Redesigning a Two-Helix Interface on a DUF523 Domain-Containing Protein

A binding site that mixes greasy, polar and charged surface asks several things of a binder at once. The target here, a bacterial DUF523 domain-containing protein, presents leucines, valines, prolines and a tryptophan beside exposed backbone groups that can hydrogen-bond, with an arginine, a glutamate and a lysine along one side. A binder must cover the nonpolar part, satisfy the backbone and match the charges. The structures and outcomes below all come from computation, not measurement; they are plausible but unverified.

Target sequence: MALPPILVSACLVGLCSRYDGVCRPSTVCLDALRGLAWVPCCPEQLGGLPTPRLAADIDGGDGEAVLAGAARIIAKDGADVTASFLRGAEECGKIAAMLGARRAFLKARSPSCAVTGVIGVTAALLRRQGLTLDEF

Starting binder sequence: GEKYTVEQAKELLKKNSKLSKNVKKTHLQYLDILEENAKTEEEEKILKENIEALIKYLKAYRKWREEEGYEDEDEDQ

Folding the sequences together gives this model.
């Protein structure tokens, strides 16, 4: 009776936006994963963005608006990184489909992964794909 | 058999030309976390299931990137 693996924001399990490369797992997230199979996924890395990188935020809406072409994602230096975020979301969705994942554990306050408040681009896409989302 | 050890999974990760070095680093850390957490027989079973899921993902992802025409990622540091 194996359940499909949970897709997990990589920043919860070892990916960190810090330029020094040090990554710390969320102990709360890891406790919630206890006894379950899971695989990490970082949409921003999958979309081709470097680590480290400048912070980016959604301009003109939320992640649903970005998916609809009505909003953009702008890095702190003014660079438009919308295409990278969209590519990363699409790749996370593909990975979820390949693995049969039905659930995702996603990082709060992220332009890719936030579920509450301003929904992130990847979170919005995974929700459209029918995954159940939990935020950490 | 066809079961993969942590070391074999790490080797496959390192050889995957479609993953960036940062994605590889993240997944190497993931394998370390899984191995460190596997203290009981049930946890060892979960470790095995996670390794199998990772291998399935790595193979499918490589094939998908090739079919879409994506170029290899820079693997060297």
């Amino acid at each position: 009776m194996a359940l499909p693996p949970i897709l997990v924001s990589a920043c919860l399990v070892g990916l960190c936006s810090r330029y020094d490369g040090v990554c710390r797992p969320s102990t709360v997230c890891l406790d919630a994963l206890r006894g379950l199979a899971w695989v990490p996924c970082c949409p921003e890395q999958l979309g081709g963005l470097p680590t480290p990188r400048l912070a980016a935020d959604i301009d003109g809406g939320d992640g649903e608006a970005v998916l609809a072409g009505a909003a953009r994602i702008i890095a702190k230096d003014g660079a438009d990184v919308t295409a990278s975020f969209l590519r990363g979301a699409e790749e996370c969705g593909k990975i979820a489909a390949m693995l049969g994942a039905r659930r995702a554990f996603l990082k709060a306050r992220s332009p890719s992964c936030a579920v509450t408040g301003v929904i992130g681009v990847t979170a919005a896409l995974l929700r459209r794909q029918g995954l159940t989302l939990d935020e950490f | 058999g066809e079961k993969y050890t942590v070391e074999q999974a790490k080797e496959l990760l390192k050889k995957n030309s479609k993953l960036s070095k940062n994605v590889k680093k993240t997944h190497l850390q993931y394998l370390d976390i899984l191995e460190e957490n596997a203290k009981t027989e049930e946890e060892e079973k979960i470790l095995k299931e996670n390794i199998e899921a990772l291998i399935k993902y790595l193979k499918a992802y490589r094939k998908w990137r090739e079919e879409e025409g994506y170029e290899d990622e820079d693997e060297d540091q």

The binder is a 77-residue minibinder whose second and third helices supply most of the contacts. On helix 2, Tyr30 packs on target Trp38 and Pro40 and hydrogen-bonds to the backbone of Trp38. On helix 3, Tyr61, Trp64 and Arg65 gather around target Glu91. Each variant below carries two substitutions and is compared with the parent sequence, meaning the best-ranked design so far.

The first variant combines Asn50Ser and Ala60Leu, both on helix 3. It ranks higher than the starting design and becomes the parent sequence. Asn50 packs on target Ala37 and hydrogen-bonds to the backbone of Trp38; Ser50 keeps the hydrogen bond but not the packing. Residue 60 touches target Met98 before and after, and leucine probably offers it more nonpolar surface than alanine. The two effects are not separated.

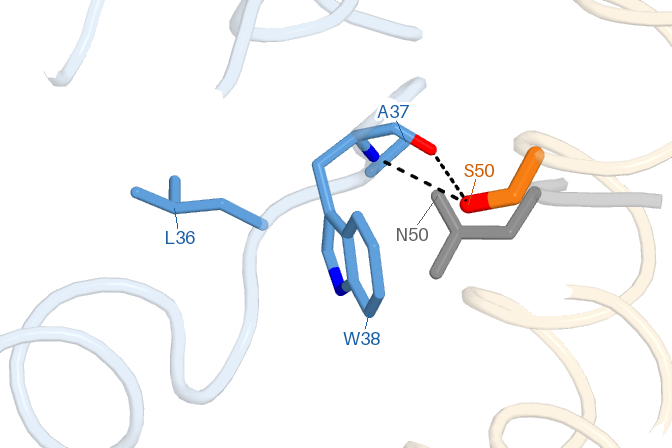
Asn50Ser on the binder, with the old side chain in gray, the new one in orange and target residues Leu36, Ala37 and Trp38 in blue. Dashes in these pictures mark polar contacts in a single prediction; the discussion ignores those that don't recur across predictions.

Next come Thr26Tyr on helix 2 and Leu54Ser on helix 3. The modelled interface deteriorates severely, and the parent sequence stays. Thr26 had packed on target Leu15 and hydrogen-bonded to Gln45, while Leu54 only grazed Val39. The model no longer places this binder with confidence, so there are no new contacts to read. The much larger tyrosine may not fit where threonine did, but the pairing leaves that open.

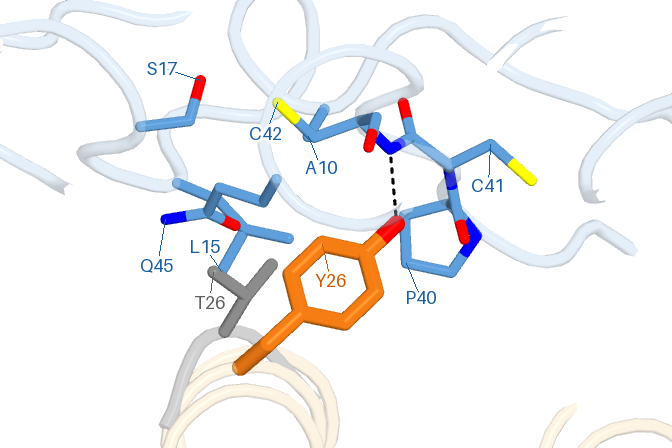
Thr26Tyr on the binder, near target residues Leu15, Pro40 and Gln45.

Val23Phe on helix 2 is then paired with Lys48Glu on helix 3. This variant is predicted to bind far worse, and it is set aside. Val23 packs on target Gln45 and Leu46, whereas Lys48 has no steady contact with the target. Phenylalanine's extra bulk is a possible cause, though without a trustworthy pose neither substitution can be singled out.

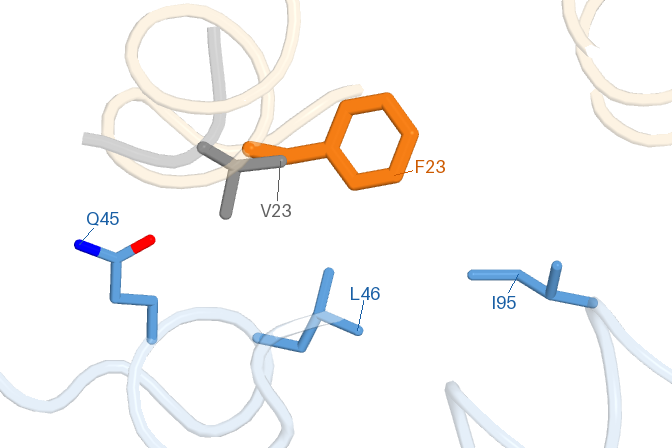
Val23Phe on the binder, near target residues Gln45, Leu46 and Ile95.

Val23 changes again, this time to glycine, together with Tyr30Met on the same helix. Predicted affinity decreases sharply, and the parent sequence is kept. Glycine has no side chain with which to cover target Gln45 and Leu46. Methionine is nonpolar but lacks the hydroxyl and the ring of Tyr30, which packs on Leu15, Trp38, Val39 and Pro40 and hydrogen-bonds to the backbone of Trp38. Either loss could contribute to the model's failure to settle on a binding pose.

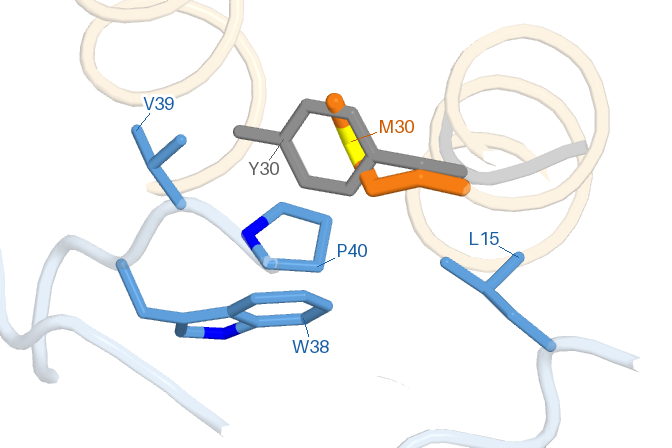
Tyr30Met on the binder, near target residues Leu15, Trp38, Val39 and Pro40.

Another variant pairs Tyr30Leu with Arg65His on helix 3. It ranks far lower, so the parent sequence is unchanged. Leucine cannot replace the tyrosine's hydrogen bond, and histidine is less reliably charged than Arg65, which forms a salt bridge with target Glu91 despite sitting near the like-charged Arg87. Both are reasonable suspects, but the predicted complex is too uncertain to divide the blame.

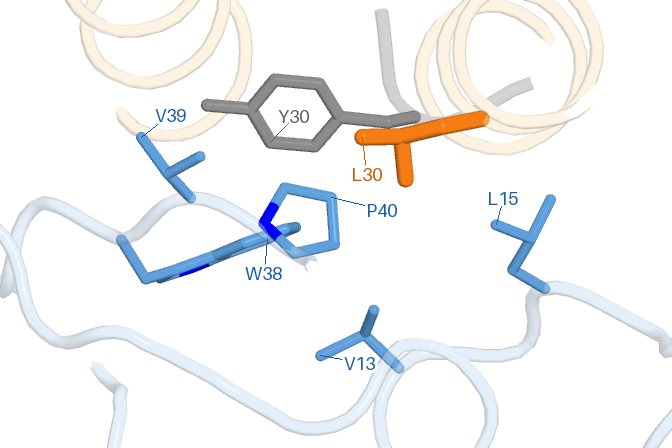
Tyr30Leu on the binder, near target residues Val13, Leu15, Trp38 and Pro40.

Asn22Ile and Gln29Val both replace polar helix 2 residues with nonpolar ones. The variant is predicted to bind much worse and is not carried forward. The original side chains make only light contact, Asn22 with the target stretch around Gln45 and Leu49 to Thr51, and Gln29 with Leu15 and Cys16. Such slight contacts do not explain so large a drop, and the new pose is too unsure to help.

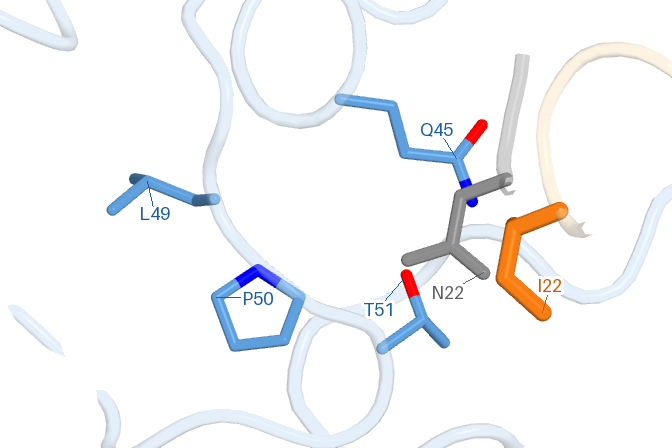
Asn22Ile on the binder, near target residues Gln45, Leu49, Pro50 and Thr51.

Leu34Phe on helix 2 joins Leu60Asn on helix 3. This variant ranks lower than the parent sequence, which remains in place. Leu34 packs on target Trp38, but Phe34 finds no steady partner. Asn60 still touches Met98, although a polar amide is probably a poorer match for that nonpolar side chain. Contacts by His27, Tyr30 and Ile33 also disappear, while Glu68 gains a salt bridge with target Lys94 that does not make up the difference.

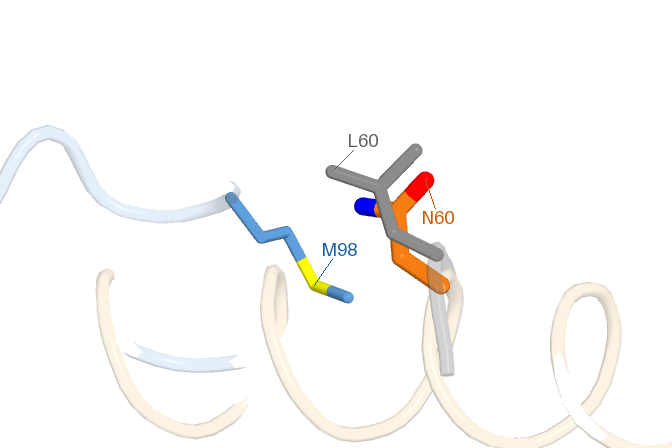
Leu60Asn on the binder, near target residue Met98.

Tyr30Phe and Leu34Met are both on helix 2. The modelled interface deteriorates, and the parent sequence stands. Phe30 keeps its packing on target Leu15, Trp38 and Pro40 but loses the contact with Val39 and the hydrogen bond to the backbone of Trp38. Met34 still packs on Trp38. The missing hydroxyl is therefore a likely contributor, though Ile33 also loses Leu15 and the substitutions were made together.

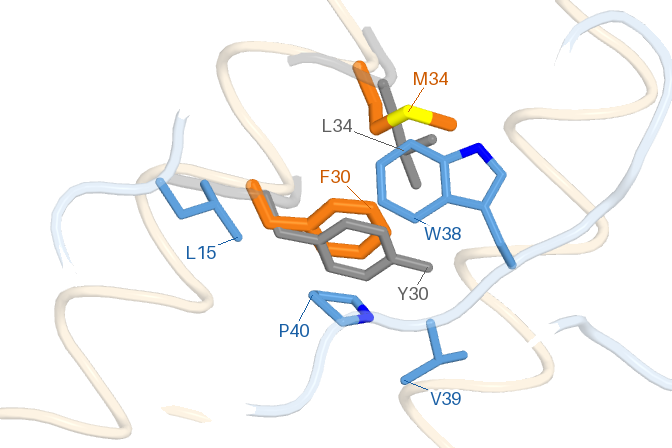
Tyr30Phe and Leu34Met on the binder, near target residues Leu15, Trp38, Val39 and Pro40.

On helix 3, Ile46Met is combined with Tyr61Lys. The variant is predicted to bind worse and is dropped. Met46 retains the packing on target Gly35 and Leu36. Lys61 exchanges a hydrogen bond with Glu91 for a salt bridge, yet nearby packing by Tyr57 on Leu99 and Trp64 on Met98 is lost. One inference is that the new charge pair does not repay the lost nonpolar contact.

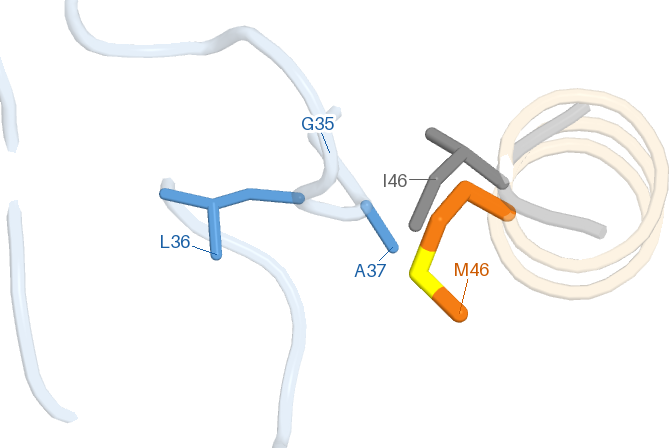
Ile46Met on the binder, near target residues Gly35, Leu36 and Ala37.

Tyr57Met on helix 3 and Glu73Tyr in the loop come next. Predicted affinity increases, and this variant becomes the new parent sequence. Met57 keeps its packing on target Ile95 and Leu99 but gives up Val39. Tyr73 has no steady contact, so the former salt bridge from Glu73 to Arg87 is gone. Elsewhere, Tyr61 now packs on Ile95 and Tyr70 on Arg87. Those gains may help, but the contacts do not show which substitution matters.

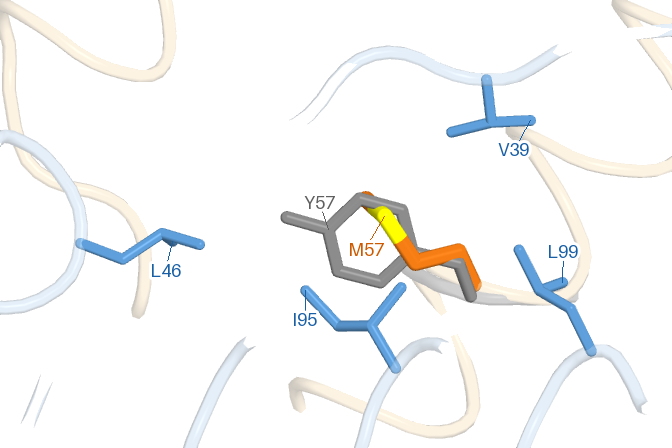
Tyr57Met on the binder, near target residues Val39, Leu46, Ile95 and Leu99.

Two helix 2 substitutions follow, Asn22His and Ile33Met. The variant ranks higher and takes over as the parent sequence. His22 keeps the packing on target Gln45, adds Pro50 and Thr51, and hydrogen-bonds to the backbone of Thr51. Met33 stays on Leu15 and also reaches Trp38. Broader contact at both positions plausibly accounts for the improvement, though their shares are unknown. Tyr73 also gains a hydrogen bond to Arg87 as Tyr70 loses its packing there.

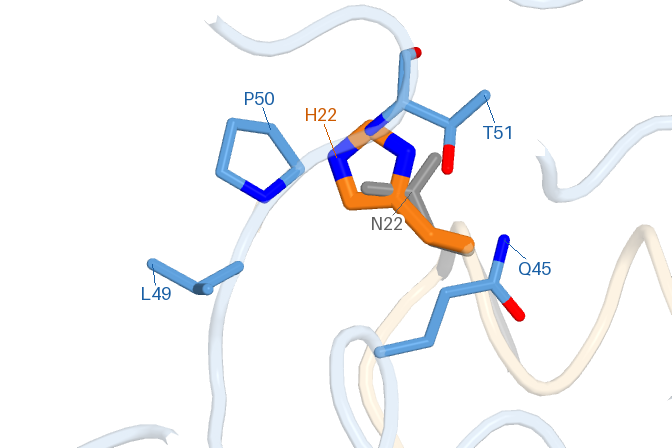
Asn22His on the binder, near target residues Gln45, Leu49, Pro50 and Thr51.

Lys56Glu and Leu60Phe lie close together on helix 3. Together they lower the predicted ranking, and the parent sequence is retained. Lys56 hydrogen-bonds to the backbone of target Met98 and packs on Leu99; Glu56 packs only on Met98. Phe60 holds Met98 and adds Lys94, but Met57 loses Leu99 and Trp64 loses Met98. The bulkier ring may disturb its neighbors, although the charge reversal at position 56 could matter just as much.

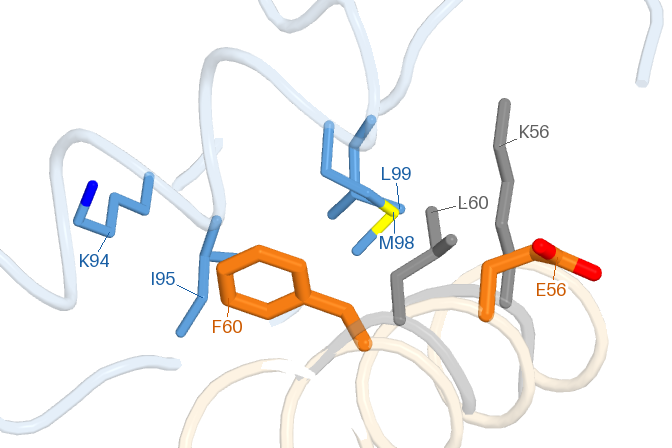
Leu60Phe and Lys56Glu on the binder, near target residues Lys94, Ile95, Met98 and Leu99.

Tyr30Leu returns, now with Ala53Lys on helix 3. The variant is predicted to bind far worse, leaving the parent sequence as it was. Here the pose can be read: Leu30 still packs on target Leu15, Trp38 and Pro40, but the hydrogen bond to the backbone of Trp38 is absent. Lys53 still packs on Pro5. His27 loses its contacts with Pro40, and Met33 loses Trp38. The lost hydrogen bond probably contributes, while the long, charged lysine remains a second suspect.

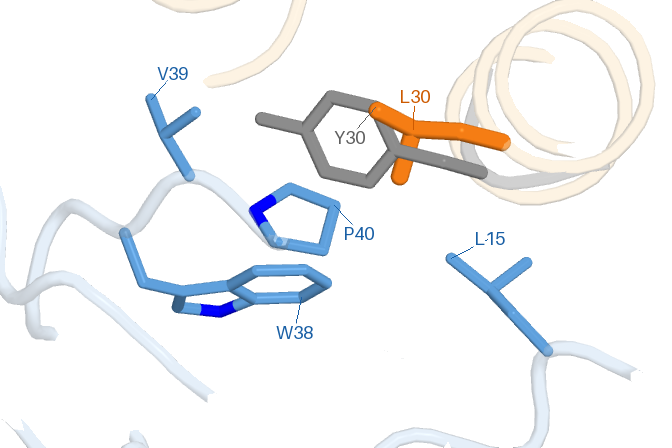
Tyr30Leu on the binder, near target residues Leu15, Trp38, Val39 and Pro40.

Ala53Gly is paired with Arg65Lys, both on helix 3. The modelled interface deteriorates greatly, and the variant is rejected. Gly53 makes only faint contact where Ala53 had packed on target Pro5, and Lys65 forms no steady contact in place of the arginine's salt bridge with Glu91. The whole binder also shifts, and His22, Leu34 and Trp64 each lose a contact. Glycine's flexibility within a helix may play a part, but the cause cannot be isolated.

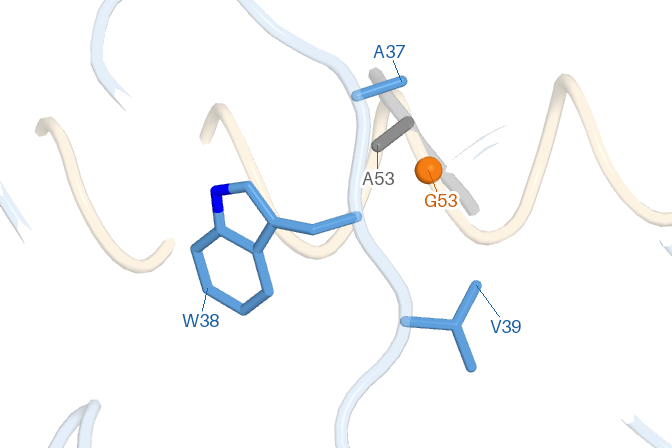
Ala53Gly, with the old binder laid onto the new pose, near target residues Ala37, Trp38 and Val39.

Lys25Arg on helix 2 and Arg62Ala on helix 3 alter residues with no steady target contact. Even so, the variant ranks lower and the parent sequence holds. Arg25 merely grazes target Thr51, and Ala62 touches nothing. Met33 moves from Leu15 to Val13, Leu34 loses Trp38, and Tyr70 gains Arg87. These changes accompany the decline, but the contacts do not explain how the two substitutions produce them.

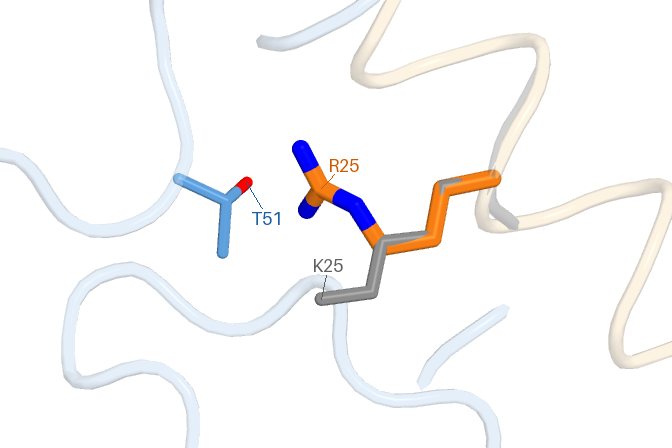
Lys25Arg on the binder, near target residue Thr51.

Thr26Val and Leu34Phe, both on helix 2, form the last pair. This variant is predicted to bind worse and is not adopted. Val26 still packs on target Leu15 and adds Ser17, but it cannot make the threonine's hydrogen bond to Gln45. Phe34, as before, has no steady contact, whereas Leu34 packs on Trp38. Both losses are plausible causes, and neither is isolated.

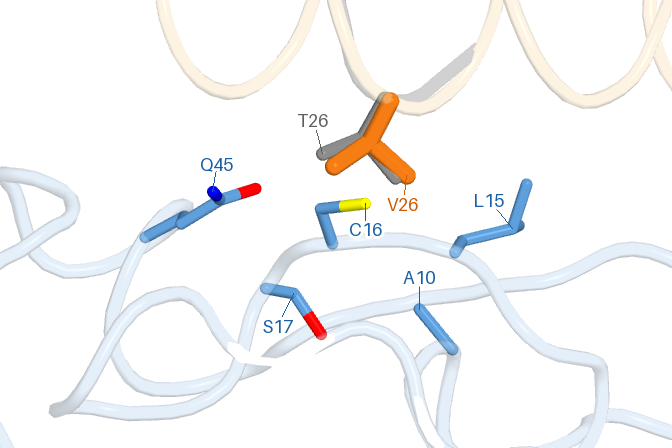
Thr26Val on the binder, near target residues Leu15, Ser17 and Gln45.

The best-ranked design is therefore the parent sequence that emerged with Asn22His and Ile33Met. It also carries Asn50Ser, Ala60Leu, Tyr57Met and Glu73Tyr, and it ranks far higher than the starting design, with a confidently predicted interface.

Final binder sequence: GEKYTVEQAKELLKKNSKLSKHVKKTHLQYLDMLEENAKTEEEEKILKESIEALIKMLKLYRKWREEEGYEDYDEDQ

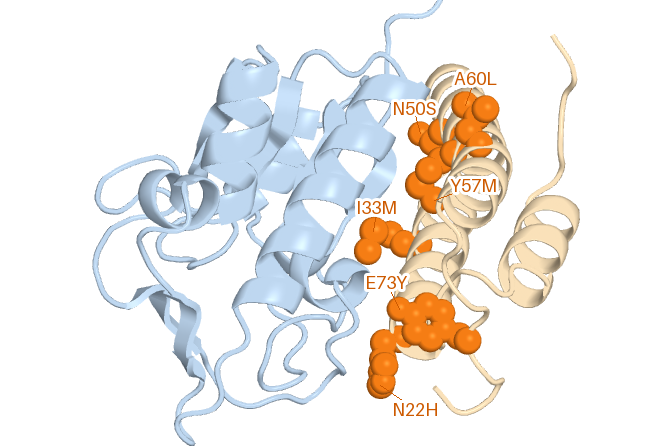
The whole final complex, with the target in pale blue, the binder in pale orange and the side chains that differ from the start shown as orange spheres.

For this target, the predictions favor a binder whose helix 2 covers Leu15, Trp38 and Pro40 while also hydrogen-bonding to the backbone. Position 30 is the clearest case: methionine, leucine and phenylalanine all accompany a decline, which favors tyrosine, with both its ring and its hydroxyl, though a partner changed each time. Leucine looks best at 34, where phenylalanine twice loses Trp38. Threonine suits 26, where it pairs packing with a hydrogen bond, and valine suits 23, where neither a larger side chain nor none at all fares well. Histidine at 22 and methionine at 33 appear together in an improved design.

On helix 3, the predictions favor a medium-sized nonpolar side chain at 60, leucine rather than asparagine or phenylalanine, and methionine is accepted at 57. A small alanine at 53, a lysine at 56, a tyrosine at 61 and an arginine at 65 facing target Glu91 are the safer choices. What to avoid is bulk at tightly packed positions, loss of the hydrogen bonds to the target's backbone, and new charge gained at the cost of nonpolar contact. Because substitutions were always paired, these remain working preferences, not proven rules.